Target, the acetyltransferase MshD (possibly just one domain): MEQLVMRWTNDGSPAVMPQVPEGLGLTALPEMKDGVEQWLDVVQYGLSEGRQGREYYDTVMVGRENYDAQYCYLITDGDRAAATVTVIFDNAKADGYIHMVACREEYRGRGIGTYMNALSVWLLKTHGMKTAYLTTDDWRIPAIKSYLRAGFTPDLSTDDFRARWEKILSGIGKR

Starting binder, a 113-residue nanobody: DVQLVESGGGLVQPGGSLRLSCAASESISGAYYMAWYRQGPGEQRELVAVIVSTGNTNYADSVKGRFTISRDNAKNMVYLLMSNLRPEDTAVYYCNRAGIGPWGQGTQVTVSS

Computed backbone of the complex, before any changes:
Amino acid sequence: MEQLVMRWTNDGSPAVMPQVPEGLGLTALPEMKDGVEQWLDVVQYGLSEGRQGREYYDTVMVGRENYDAQYCYLITDGDRAAATVTVIFDNAKADGYIHMVACREEYRGRGIGTYMNALSVWLLKTHGMKTAYLTTDDWRIPAIKSYLRAGFTPDLSTDDFRARWEKILSGIGKR
Amino acid sequence: DVQLVESGGGLVQPGGSLRLSCAASESISGAYYMAWYRQGPGEQRELVAVIVSTGNTNYADSVKGRFTISRDNAKNMVYLLMSNLRPEDTAVYYCNRAGIGPWGQGTQVTVSS
């Protein structure tokens, strides 16, 4: 089943640099001790099928067009990565992509998802992106709620997407 | 809880314009999104426009470029500006925050020469 798409458009309002949640830090992957290994630990929470090896990172990150490791971020608790988000910039199209968002189970409910979305929007604006997108799955309701709050809208461009979004949006309104 | 009342429909010629209004009984500023739906004769209700809390919007392809959703949080109003109307836009239009109370009565838009 094709993943759902959400779209973001730069409204020209000022970029607001978010504050990292209390007690946590922000580190770019190249600056993190054992960064790729810590990234692999985090992405198994909802993205990869179990703990993967380095070749997974090479394939899904390094192999992706326009990937730059300095924009692969880890949210840290001391020396431990708690969550990750990556922003990929297509400067030719001024179009951004939010890639590989994950958070360890024990760190959920602490505002980290909201922070990562705000960080992503700040990065999109400060790098001159006019648009951006992300992909998600129908069952990821907490993530979808946070993306809506961050200004991402459902992509309604196909009948399949529209029908699936109608179901998702109906459930969100009830809660 | 929140009641939504649609208005502004009517009979228009092809190529015409209408502005639909949706009055909410309570604040809409905290909602994840507001949306417009429509239901034509014998058809299922379909989502046509969405606006999220930041003001960003998206549209079904059938109305993109012709319809504009907007909102006024201070007045608890949501709007749908419809331009270049076509006979296939004929429908009852509903404003909704999906899952918030029952559907309202809607407002009829009829596009006919």

The site on MshD includes a helical patch around Leu148 and Arg149, a loop from Gly151 to Ser157, and a helical stretch from Arg162 to Ile172 that leads into the tail, Gly173 to Arg175. The nanobody starts with CDR1 against the helices, CDR2 along the loop and CDR3 near the tail, while its framework residues Glu46 and Leu47 meet the target's Arg162 and Glu166. Residues are numbered sequentially along each chain, with no antibody scheme. Nothing here is measured: all structures and effects on binding are computed.

The first step, A31L+S53N, is strongly disfavored by the calculation. The binder's Ala31 in CDR1 only grazes the target's Arg149, and Ser53 in CDR2 sits at the fringe of Leu148 and Arg149. With both enlarged, the nanobody has no reliable placement. Crowding is possible, but the blame cannot be divided.

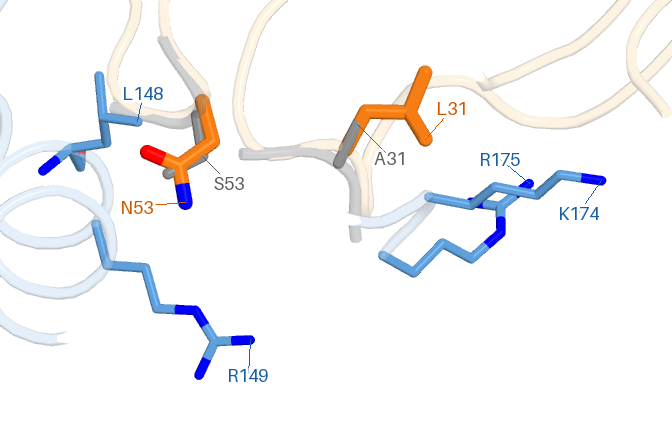
A31L+S53N near the target's Leu148 and Arg149, with old side chains in gray, new ones in orange and target residues in blue. Only one of the repeated predictions is pictured each time, with dashes for its possible hydrogen bonds; the text goes by what most predictions agree on, which may be fewer bonds.

Y33S+S53K also ranks far worse, with no dependable pose. In CDR1, Tyr33 lies against the target's Leu169 and Ile172 and hydrogen-bonds to the Leu169 backbone. Serine offers little of that hydrophobic surface, while Lys53 would bring a positive charge near the target's Arg149. Either could be costly.

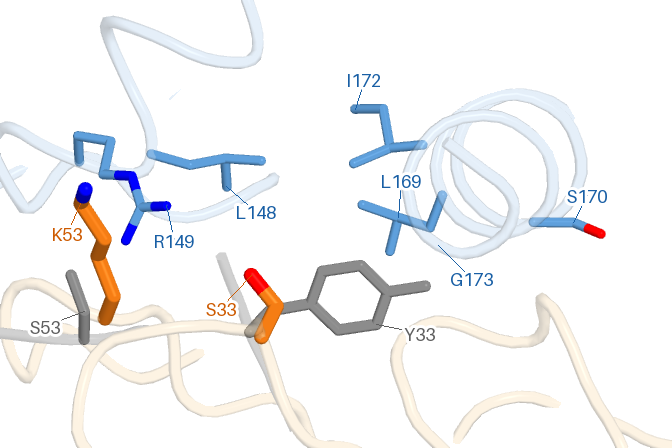
Y33S+S53K laid onto the earlier pose, with the target's Arg149, Leu169 and Ile172.

With N56S, the modelled interface deteriorates sharply. Asn56 in CDR2 rests on the target's Gly151 and hydrogen-bonds to its backbone. The variant cannot be placed with confidence, perhaps because serine, though still polar, is too short to make that bond.

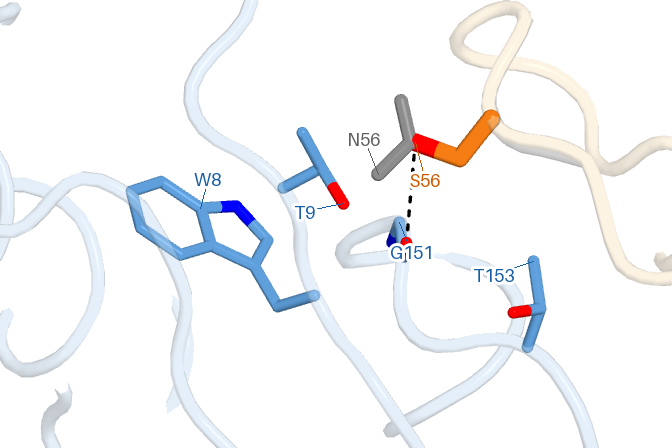
N56S near the target's Thr9, Gly151 and Thr153.

V52G ranks much worse too, and its pose is uncertain. The binder's Val52 covers Gly151 and Thr153 of the same target loop. Glycine removes that packing surface and may also loosen CDR2.

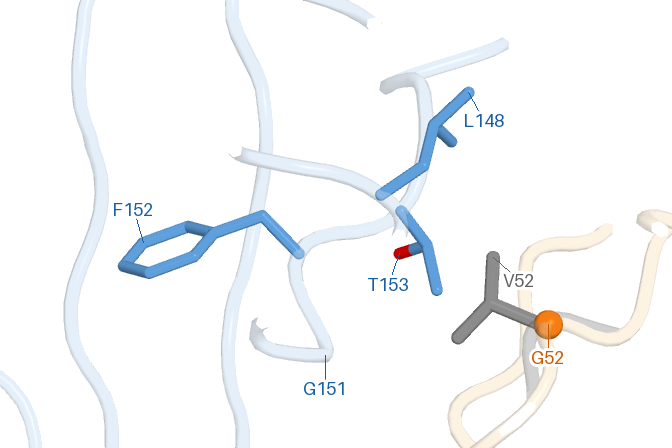
V52G laid onto the earlier pose, beside the target's Gly151 and Thr153.

The calculation heavily disfavors G30P+G99V. The backbone of Gly30 in CDR1 hydrogen-bonds to the target's Arg149, while Gly99 in CDR3 just brushes Ser170, Gly173 and Lys174. No convincing pose remains. Proline and valine both restrict backbone shapes that glycine allows, so either loop might be strained.

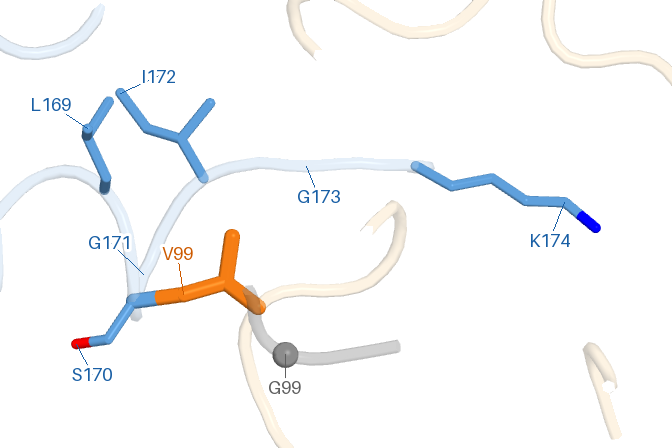
G99V near the target's Ser170, Gly173 and Lys174.

Next comes Y33L+N58K, which ranks far worse and has no trustworthy pose. Leucine cannot make Tyr33's hydrogen bond to the target's Leu169. The long, charged lysine replaces CDR2's Asn58, which hydrogen-bonds to the target's Thr153 and Pro154 backbone while leaning on the proline. This step alone cannot separate the two effects.

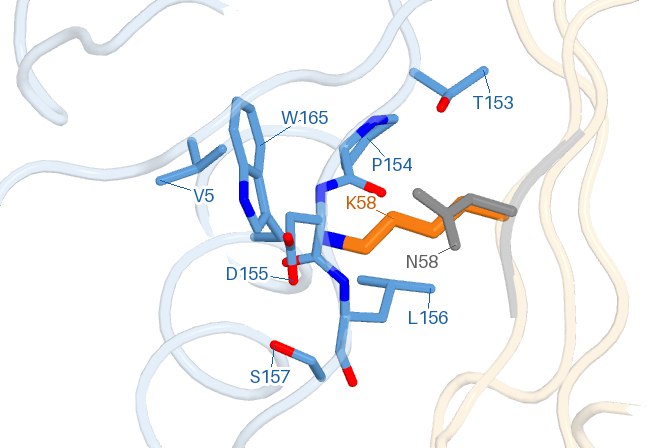
N58K laid onto the earlier pose, along the target's Thr153, Pro154 and Leu156.

T57A ranks better and becomes the best design so far, so later steps carry it. Threonine and alanine at this CDR2 position both make only glancing contact with the target's Thr153, and the contacts do not explain the gain.

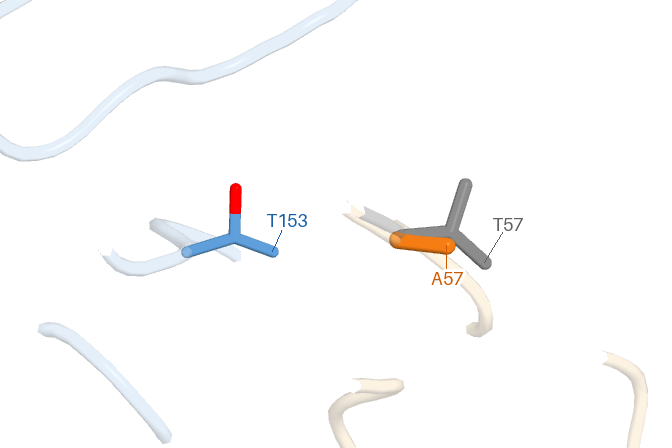
T57A next to the target's Thr153.

One position along, N58A is strongly disfavored. Alanine cannot supply the amide's hydrogen bonds to the target's Thr153 and Pro154, and the nanobody no longer settles into a clear pose. As a lone substitution, it suggests that these bonds help fix CDR2 in place.

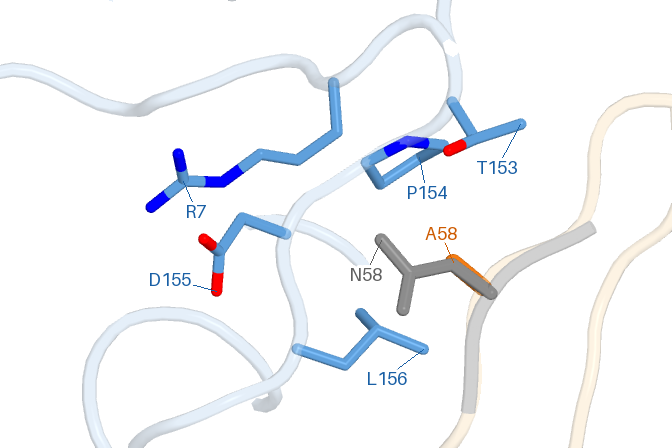
N58A laid onto the earlier pose, facing the target's Thr153 and Pro154.

Y32H makes the modelled interface deteriorate severely. In the best design so far, Tyr32 of CDR1 nestles among the target's Lys145, Leu148, Arg149, Ile172 and Arg175. Histidine keeps only Lys145 and Ile172. A large aromatic ring suits the hydrocarbon stems of lysine and arginine, and the smaller, more polar ring probably fills this space poorly.

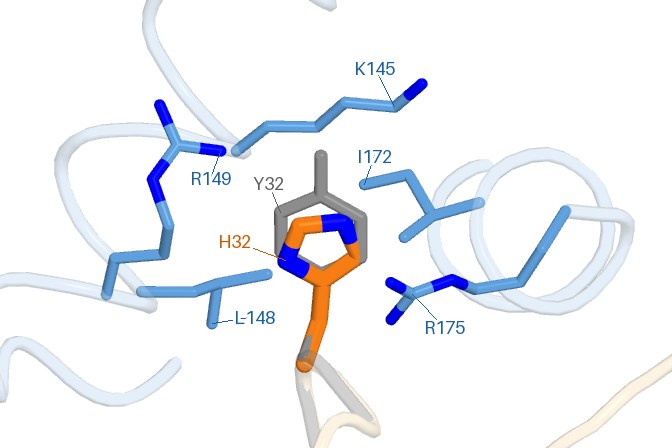
Y32H among the target's Lys145, Leu148, Arg149, Ile172 and Arg175.

A31I ranks worse, though less dramatically. The binder's Ala31 now has no consistent target contact, and isoleucine merely skims the target's Arg175. The added bulk brings no real packing, and the contacts leave the penalty unexplained.

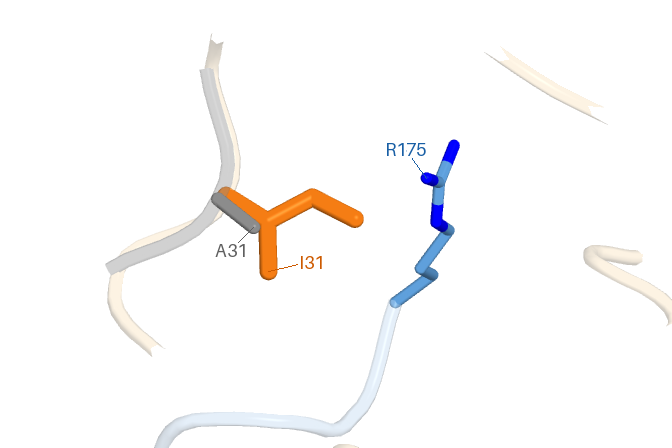
A31I near the target's Arg175.

Y33F+N58A ranks far worse, and the nanobody adopts a different pose. Phe33, lacking tyrosine's hydroxyl, leaves the target's Leu169 for Leu148, Thr153 and Pro154. Ala58 moves from Thr153 and Pro154 to Arg162. Since N58A is damaging by itself, this says little about phenylalanine.

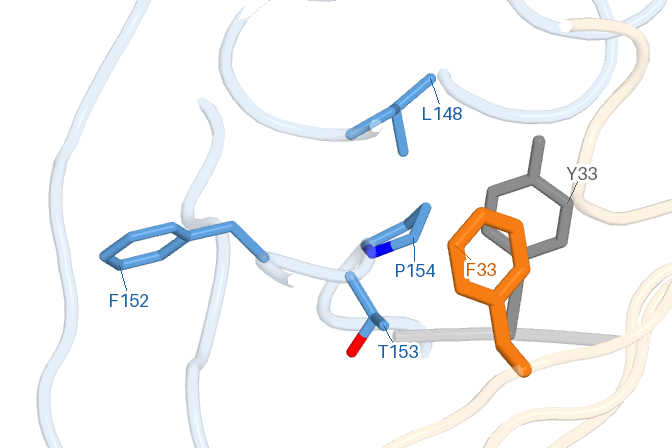
Y33F with the old binder laid onto the new pose, near the target's Leu148, Thr153 and Pro154.

V52E is heavily disfavored and yields no reliable pose. The binder's Val52 at this stage touches the target's Leu148 as well as Gly151 and Thr153, an uncharged patch with no obvious partner for glutamate. Together with V52G, this points to a need for compact, nonpolar bulk.

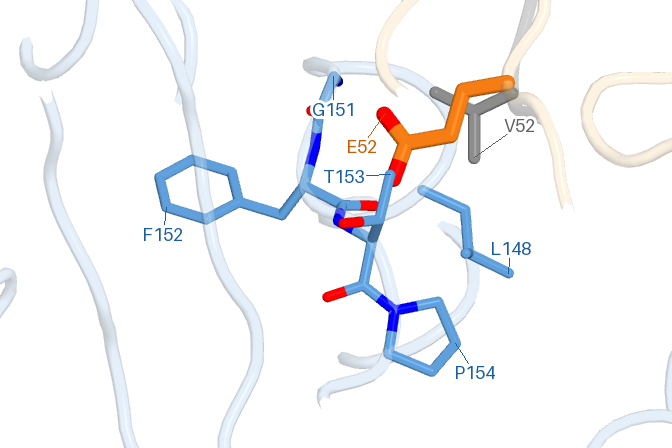
V52E laid onto the earlier pose, against the target's Leu148, Gly151 and Thr153.

With Y32D+N58A, the design ranks worse. Asp32 trades tyrosine's broad packing for a salt bridge to the target's Arg149. Ala58 touches Pro154 and Leu156 but makes no hydrogen bonds. The binder's Val50 also loses the target's Pro154, and Asp61 loses Ser157. The drop is smaller than for N58A alone, so the salt bridge may compensate in part.

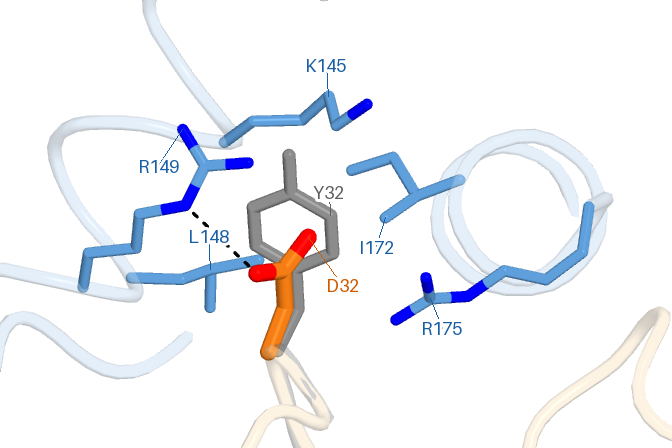
Y32D near the target's Lys145, Arg149 and Arg175.

Y33M ranks far worse. Methionine keeps contact with the target's Leu169 and adds Pro154, but gives up the hydrogen bond. Elsewhere, the binder's Tyr32 gains a hydrogen bond to Arg149, Ile100 reaches Gly173, Val50 shifts from Pro154 to Leu156, and Val52 loses Leu148. This mix of gains and losses does not readily explain so large a drop.

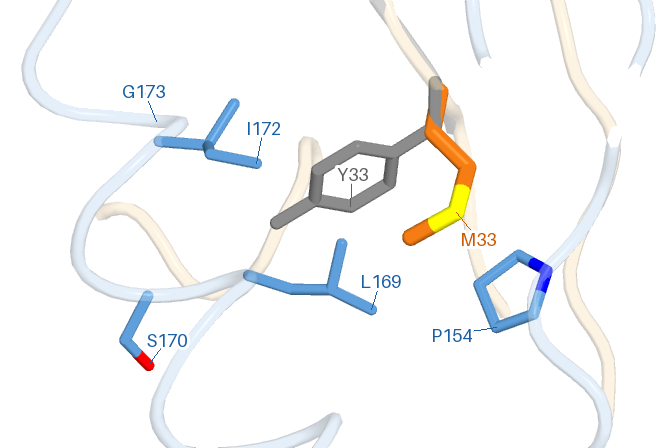
Y33M between the target's Pro154 and Leu169.

The modelled interface improves with Y33L+R97W, and both substitutions are carried forward. Leu33 still lies against the target's Leu169, without the hydrogen bond. In CDR3, Arg97 hardly reached the target's Gly173, whereas Trp97 rests on Lys174 and Arg175. Replacing a positive charge with a broad ring plausibly suits this basic tail.

CDR1 engages the tail too: Ser27 makes a backbone hydrogen bond to Arg175, and Tyr32 touches Gly173 and bonds backbone to backbone with Lys174. Meanwhile, the binder's Val50 and Asn58 lose their packing against Pro154, and Val52 loses Leu148. Neither substitution is tested alone, so neither can take the credit, but the tyrosine's hydrogen bond at position 33 is evidently dispensable in this combination.

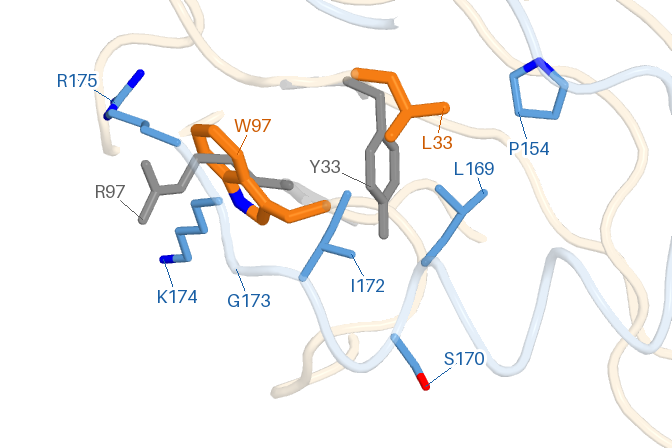
Y33L+R97W with the target's Leu169, Lys174 and Arg175.

A98G is favored by the calculation and is kept. By now, Ala98 in CDR3 touches the target's Leu169 and shares a backbone hydrogen bond with Ser170. Glycine gives up the packing but keeps the bond, and the binder's Gly30 regains its backbone hydrogen bond to Arg149. Losing the methyl group may let the loops settle more comfortably.

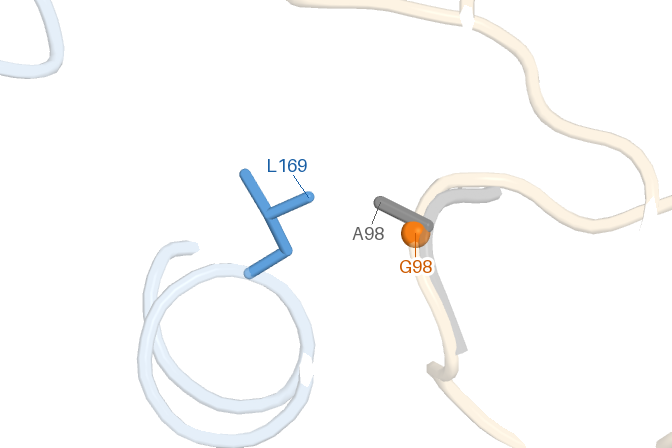
A98G beside the target's Leu169.

The best design overall combines Y33L+T57A+R97W+A98G. It ranks far better than the start, and its interface is predicted with confidence.

Final sequence: DVQLVESGGGLVQPGGSLRLSCAASESISGAYLMAWYRQGPGEQRELVAVIVSTGNANYADSVKGRFTISRDNAKNMVYLLMSNLRPEDTAVYYCNWGGIGPWGQGTQVTVSS

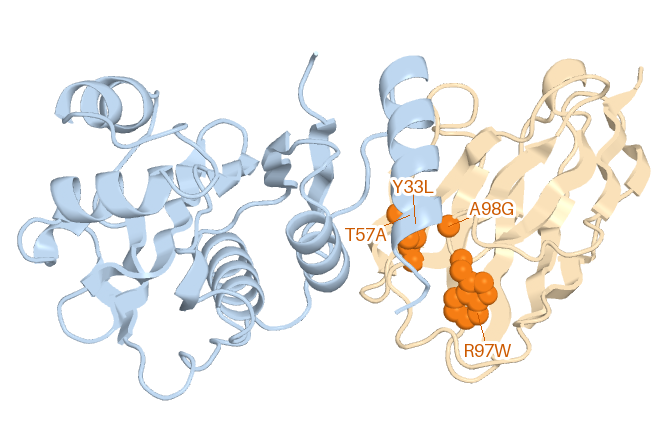
The final complex, with the target in pale blue, the binder in pale orange and side chains that differ from the start as orange spheres.

Against MshD, the predictions favor a binder that holds both the Gly151 loop and the basic tail. Along the loop, they favor a compact hydrophobic valine at binder position 52 and asparagines at 56 and 58, whose amides bond to the target's Gly151, Thr153 and Pro154. At 32 they favor tyrosine, whose ring spans the helical patch and the tail. Leu33 on the target's Leu169 and Trp97 on its Lys174 are favored as a pair, along with small residues at 57 and 98. The final model also has salt bridges from the binder's Glu26 to Lys174 and Glu46 to Arg162, and Leu47 against Leu156, Arg162 and Glu166, though no step tests those positions.

The calculation disfavors shortening either asparagine, putting glycine or glutamate at 52, adding bulk at 31, and using histidine at 32 or methionine at 33. Changes at 30, 53 and 99 rank worse only as parts of pairs, so the case against each is less certain.